Mutational analysis of a nanobody designed against a PIN domain protein

A lysine on one helix of the target, a PIN domain-containing protein from Katanobacteria, stood out at the binding site: in the starting model it paired with aspartates of the nanobody and lay against aromatic side chains. All structures and effects on binding described here were computed rather than measured, and may be mistaken.

Target sequence: MENESLLFDTSYIVSFCIVNDTNHVKAKELAEYLQTFSRKYTSNMVYAETATVLSQRLGKKEANILLDIFCQSGVVELFVDQPFHEMCKVEYSTWKNKNVSFIDMTSAILSRQEKIASIVSFDRHFIELGKKYGFKVIGI

Starting nanobody: EVKLVESGGGLVQPGGSLRLSCAASGSSSRLLFMGWYRQTPGKQRDLVADITSSGRTYYGDSVKGRFTISRDNTKNTVYLQMNSLKPEDTAVYYCYGDNSPVSAYWGQGTQVTVSS

Backbone model:
């Protein structure tokens, strides 16, 4: 891997933003390494989940500030559009591990489609997905 | 683009106090987090404390109750009040700041030595 591309999972963003999160320190330590990647992505699905979690954990006002900062950080938001979403439904319906969320599935398939080398996440379910869809997991 | 300038390190006896300051210059943007890491030779940097622009704080377990982080957003300055210092607190202390999960800035470090 030539440290070119990275997709952010919700768990990393939430842990970075929430000071009392179990993985806050780990997220802060990773941030220096992650800034060396030349192409940084998220998705509309991850954005939706992140907005929900931050709003519930921190309140709407603080969540809005953090989301604005994230959106202005040079991270490109990939869109799960209608045709892509239908493809994800098919892959999701045949995936055997019930603990992998639909959003996790969309991130894995986006990584294959966009040839994204790594996903940063604290969720171990991405290890199994990485084996199938061809990405490394940062954070575990 | 952002430069972090530390001050306040030095030599102090066990049980003493020091106050570290770090000012950010070169940008009009408010940093999201400011904070302090420390490093002893041969070891990784450890997060000592950080503080968000809204005032939420984190402290490492070894300094909780003894150190206080604070921040003046109008001066883009973060402070670390270090009380009840122990020899184990001897380290180079680095100022840290970020304005996103993927943009981080570091100071050059200031030596704190706790010795009798």
């Amino acid at each position: 891997m030539e440290n070119e591309s990275l997709l952010f999972d919700t768990s990393y963003i939430v842990s970075f933003c929430i000071v009392n999160d179990t993985n806050h320190v780990k997220a802060k330590e990773l941030a220096e390494y992650l800034q060396t990647f030349s192409r940084k992505y998220t998705s509309n699905m991850v954005y939706a989940e992140t907005a929900t979690v931050l709003s519930q954990r921190l309140g709407k006002k603080e969540a809005n500030i953090l989301l604005d900062i994230f959106c202005q950080s040079g991270v490109v938001e990939l869109f799960v559009d209608q045709p892509f979403h239908e493809m994800c439904k098919v892959e999701y319906s045949t995936w055997k591990n019930k603990n992998v969320s639909f959003i996790d599935m969309t991130s894995a398939i986006l990584s294959r489609q966009e040839k994204i080398a790594s996903i940063v996440s604290f969720d171990r379910h991405f290890i199994e997905l990485g084996k199938k869809y061809g990405f490394k997991v940062i954070g575990i | 683009e952002v430069k972090l300038v530390e001050s306040g390190g030095g030599l102090v006896q066990p049980g003493g106090s020091l106050r570290l300051s770090c000012a950010a210059s070169g940008s009009s943007s408010r940093l999201l987090f400011m904070g302090w890491y420390r490093q002893t030779p041969g070891k990784q940097r450890d997060l000592v404390a950080d503080i968000t622009s809204s005032g939420r704080t984190y402290y490492g377990d070894s300094v909780k109750g003894r150190f206080t982080i604070s921040r003046d957003n109008t001066k883009n300055t973060v402070y670390l009040q270090m009380n009840s210092l122990k020899p184990e607190d001897t380290a180079v202390y680095y100022c840290y700041g970020d304005n996103s999960p993927v943009s981080a800035y570091w100071g050059q470090g200031t030596q704190v030595t706790v010795s009798s």

Residues were numbered sequentially along each chain, not by an antibody scheme. The lysine, target K28, belonged to a site that also included an aromatic cluster (F8, Y12, F16 and F70) and the acidic residues E32 and E62. Each mutant was made from and compared with the current lead, initially the starting nanobody.

P101G, in CDR3, was predicted to weaken binding greatly. The proline had rested against target Y12, F16 and F70, with a backbone hydrogen bond to Y12. The mutant could not be placed reliably on the target, so its contacts were unknown. Glycine probably cost the loop both hydrophobic surface and rigidity.

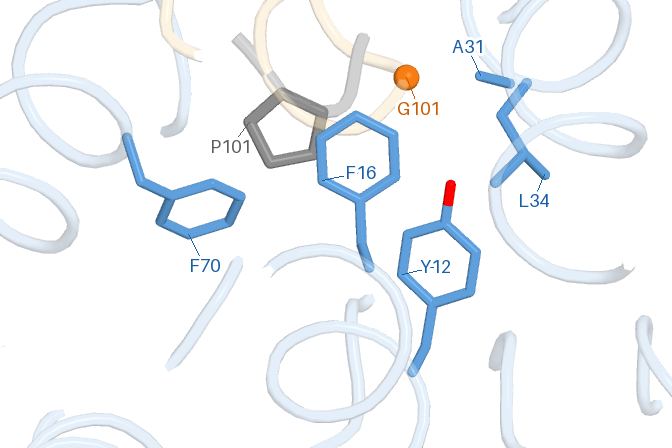
P101G near target Y12, F16 and F70, with the old side chain in gray, the new residue in orange and target residues in blue. Throughout, dashed lines are the polar contacts of just the one model drawn; some don't hold up in repeat predictions, and the text doesn't count them.

S100Y, at the adjacent position, left predicted binding about the same. The serine had touched target S73, whereas the tyrosine reached F16, C17, L66, I69 and F70. Binder Y37 and R45 also gained contacts, but binder F33 lost those with target F16, V19 and K28. Gains and losses may have cancelled, and the mutation was not retained.

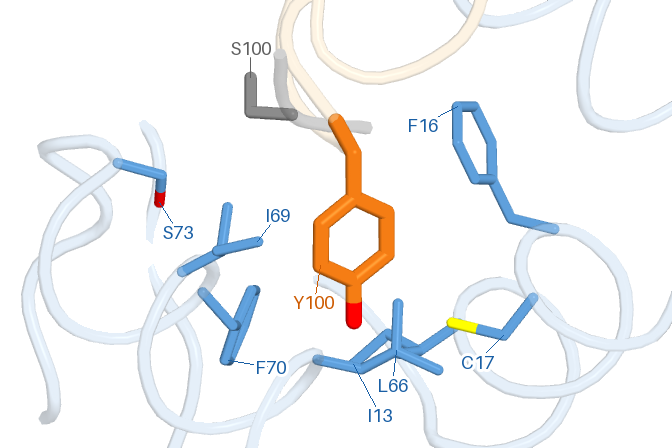
S100Y with target F16, C17, L66, I69, F70 and S73.

The CDR3 mutant S103T+A104V had stronger predicted binding and became the current lead. Residue 103 only grazed target Q35, before and after. V104 preserved the backbone hydrogen bond to Q35 and added a nonpolar contact with target A31. Nearby, binder P101 gained contact with target F8 but lost its hydrogen bond to Y12. A closer fit of valine against the helix was a plausible cause, although neither mutation was tested alone.

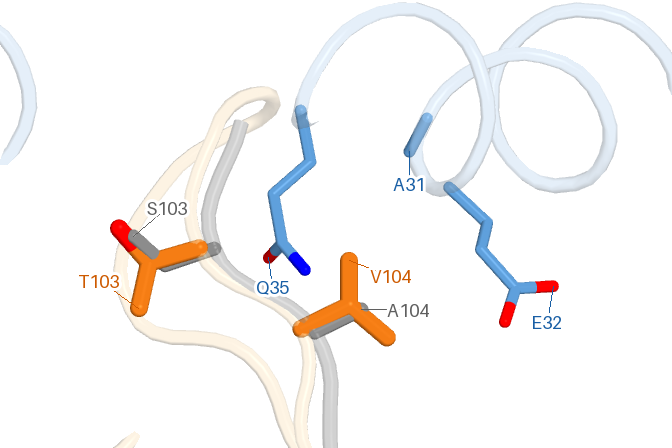
S103T+A104V with target A31, E32 and Q35.

P101F was predicted to strengthen binding and was carried forward. The phenylalanine kept the proline's contacts with target F8, Y12, F16 and F70 and extended to I13. A large, flat ring probably filled this aromatic pocket more completely, outweighing any rigidity lost with the proline.

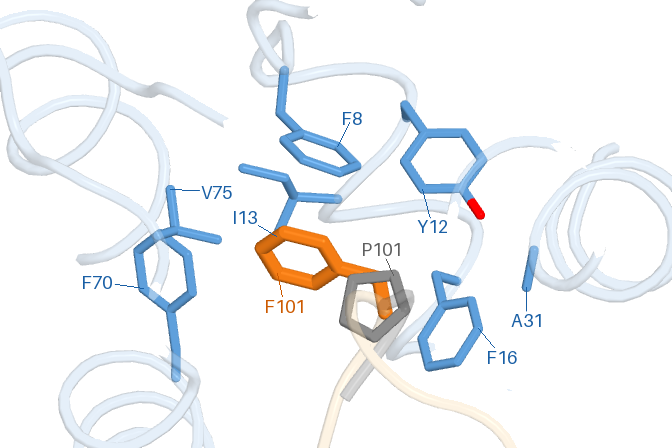
P101F among target F8, Y12, I13, F16 and F70.

With R56H+V104Q, predicted binding was much weaker. In CDR2, R56 had lain along target V19, L58 and E62, forming a salt bridge with E62 and a hydrogen bond to the L58 backbone. Histidine offered only a hydrogen bond to E62. In CDR3, Q104 still touched target A31 but exchanged the hydrogen bond to Q35 for one to the E32 backbone, while binder W106 lost its hold on E32. This mutant could not show how the penalty was divided between the two sites.

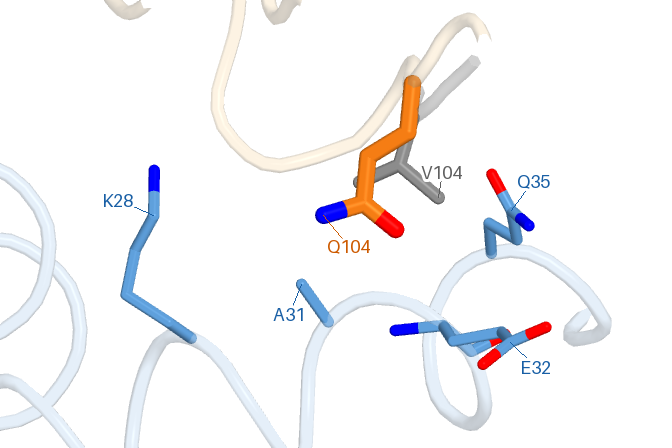
V104Q with target K28, A31, E32 and Q35.

L32Y, in CDR1, gave stronger predicted binding and joined the current lead. The leucine had contacted target L66 and I69. Tyrosine retained both, spread onto I65 and E62, and formed a hydrogen bond with E62. It appeared well matched to this helix, offering a ring to the aliphatic side chains and a hydroxyl to the acid beside them. The gain came despite the loss of a salt bridge between binder R30 and target D68.

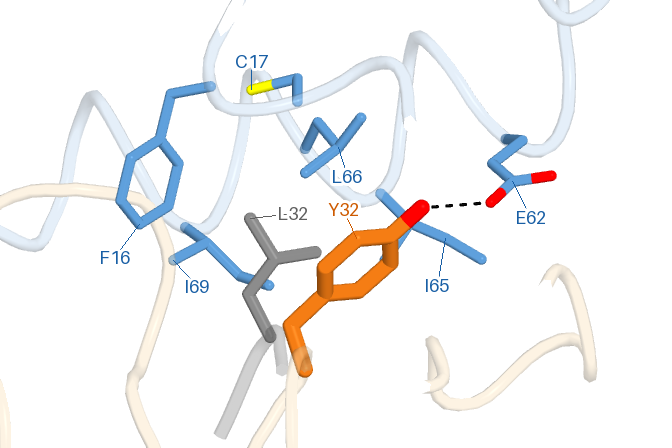
L32Y beside target E62, I65, L66 and I69.

V102F, in CDR3, was predicted to weaken binding sharply. The valine had sat against target K40, S73 and V75, and the phenylalanine added F8, L34 and Q35. However, the neighboring binder residue F101 lost contact with target F8, and binder L47 and R56 drew away from target K28 and V19, respectively. The larger ring may have competed with F101 for space and shifted the nanobody, at a cost that its extra contacts did not repay.

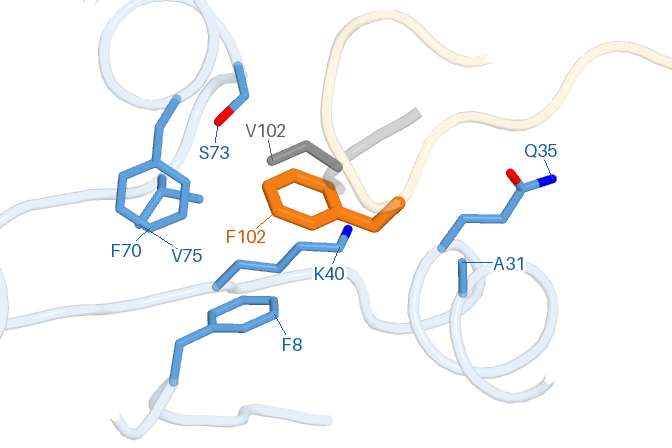
V102F with target F8, Q35, K40, S73 and V75.

R56H on its own weakened predicted binding. The histidine only brushed target V19 and E62, and both the salt bridge and the hydrogen bond to the L58 backbone disappeared. Shorter and mostly uncharged at neutral pH, histidine probably could not replace arginine's reach or charge. The larger drop with R56H+V104Q suggested that V104Q had also been harmful, although that mutant came from an earlier lead.

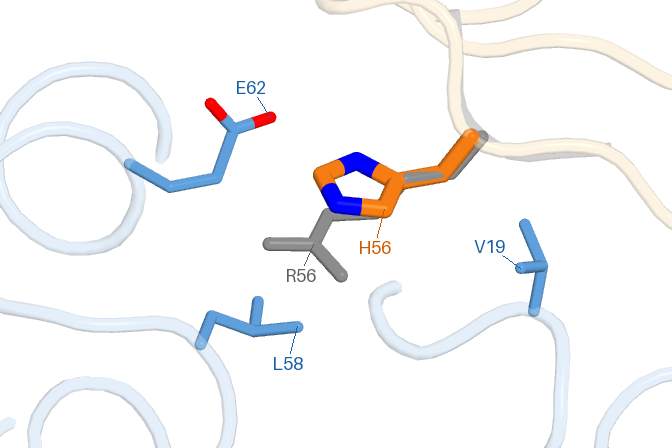
R56H with target V19, L58 and E62.

For F101L, predicted binding was weaker. Leucine touched the same target residues as phenylalanine (F8, Y12, I13, F16 and F70), and the only loss was between binder R56 and target V19. The contacts therefore did little to explain the result. A smaller aliphatic side chain may have met the surrounding rings less snugly.

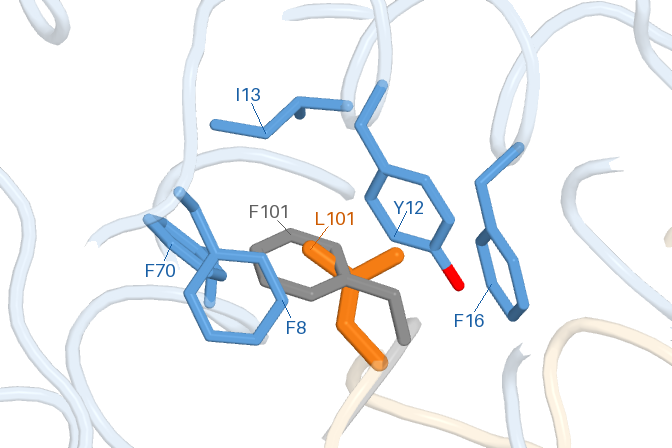
F101L among target F8, Y12, I13, F16 and F70.

N99L, in CDR3, made no appreciable difference to predicted binding and was not kept. Asparagine and leucine both made only glancing contact with target I69, so the added hydrophobic surface presumably had little to bury itself against.

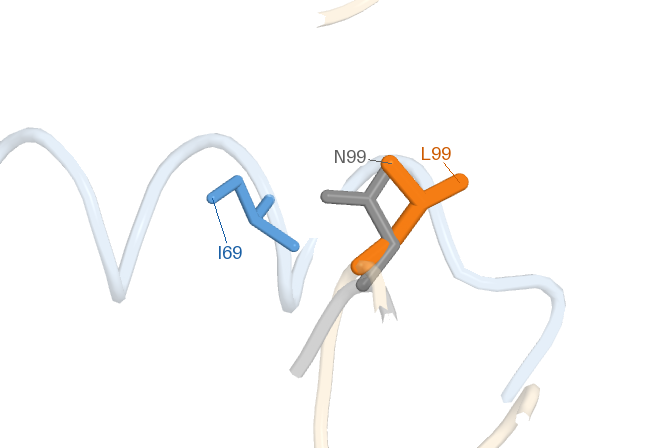
N99L near target I69.

Y32L+V102F was predicted to weaken binding severely. L32 touched target F16 and L66 but gave up I65, I69 and the hydrogen bond to E62. F102 again reached target F8, while binder F101 lost its side-chain contacts with F8 and Y12, though it gained a backbone hydrogen bond to Y12. The result agreed with the single mutants, which had favored tyrosine at 32 and valine at 102.

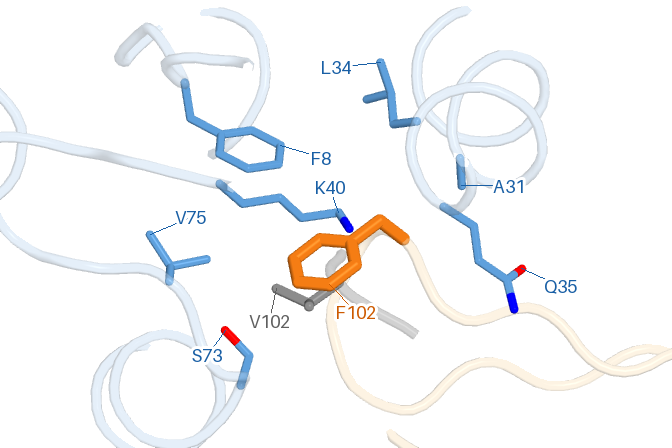
V102F with target F8, L34, K40, S73 and V75.

F101I led to weaker predicted binding. Isoleucine stayed in touch with target F8, Y12, F16 and F70 but fell short of I13, and binder R56 lost target V19. As with leucine, hydrophobicity alone seemed insufficient to match the aromatic ring.

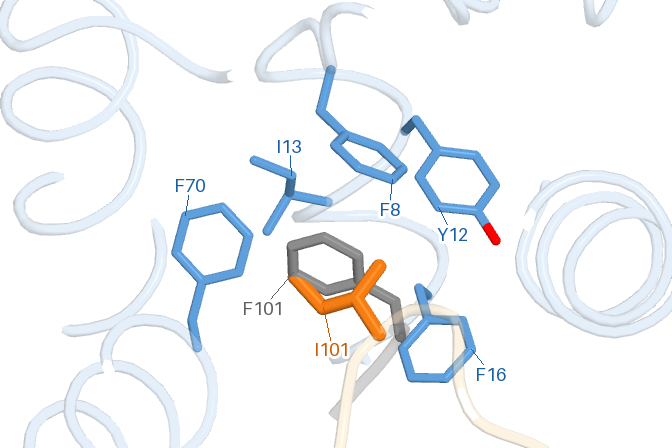
F101I among target F8, Y12, I13, F16 and F70.

F101P, a return to the starting residue, was predicted to weaken binding. The contact with target I13 was lost, as was the salt bridge between binder D50 and target K28. Binder F33 and R56 also parted from target H24 and V19, respectively. The preference for phenylalanine thus held with Y32 present, and the distant losses suggested that filling this pocket helped to seat the other loops.

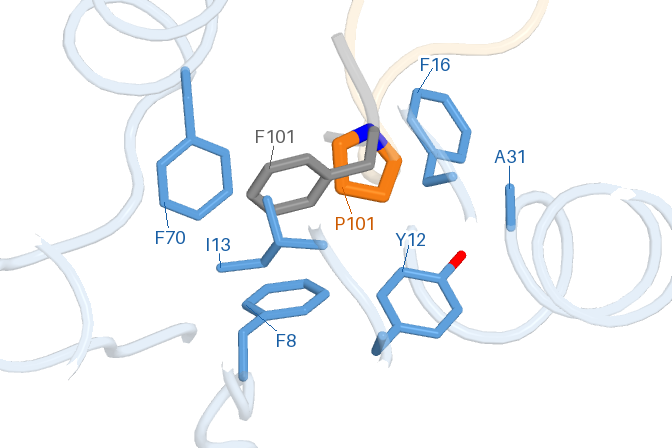
F101P among target F8, Y12, I13, F16 and F70.

D98L, in CDR3, made predicted binding far weaker. The aspartate had touched target F16 and formed a salt bridge with K28. Leucine contacted both residues but could not pair with the charge, and binder L47 also lost K28, while F101 shifted away from target F8. Placing a nonpolar group against the lysine while removing one of its counter-charges probably accounted for much of the penalty.

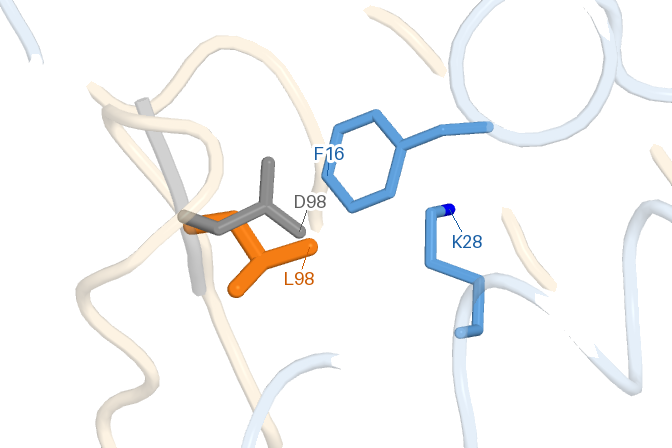
D98L with target F16 and K28.

Predicted binding was weaker with R56T. Threonine retained the contact with target V19 but reached neither L58 nor E62. Together with the histidine result, this pointed to a need for a long, positively charged side chain at this CDR2 position.

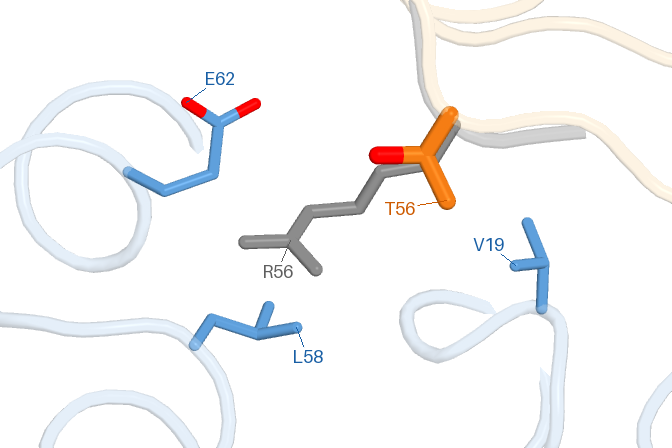
R56T with target V19, L58 and E62.

The best design overall was L32Y+P101F+S103T+A104V. Its predicted binding was much stronger than that of the starting nanobody, and its interface was modelled with confidence.

Final nanobody: EVKLVESGGGLVQPGGSLRLSCAASGSSSRLYFMGWYRQTPGKQRDLVADITSSGRTYYGDSVKGRFTISRDNTKNTVYLQMNSLKPEDTAVYYCYGDNSFVTVYWGQGTQVTVSS

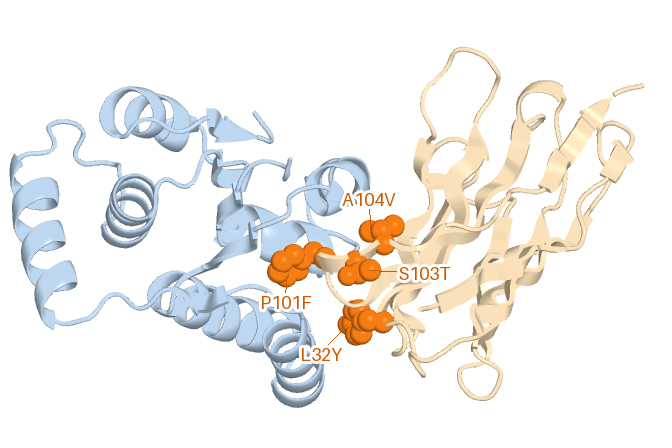
The final complex, with the target in pale blue, the nanobody in pale orange and the side chains that differ from the start as orange spheres.

Overall, the predictions favored a binder that filled the target's aromatic pocket and paired with the charged residues around it. At binder position 101, phenylalanine suited the pocket of target F8, Y12, I13, F16 and F70 better than leucine, isoleucine or proline. Tyrosine at 32 covered the target helix from E62 to I69, arginine at 56 supplied reach and charge toward E62, and aspartate at 98 joined binder D50 in pairing with target K28. Compact valines fitted at 102 and 104, although V104 was introduced only together with T103. The predictions disfavored glycine at 101, a bulky ring at 102, shorter neutral side chains at 56 and a nonpolar replacement at 98, and they showed no benefit from leucine at 99 or tyrosine at 100.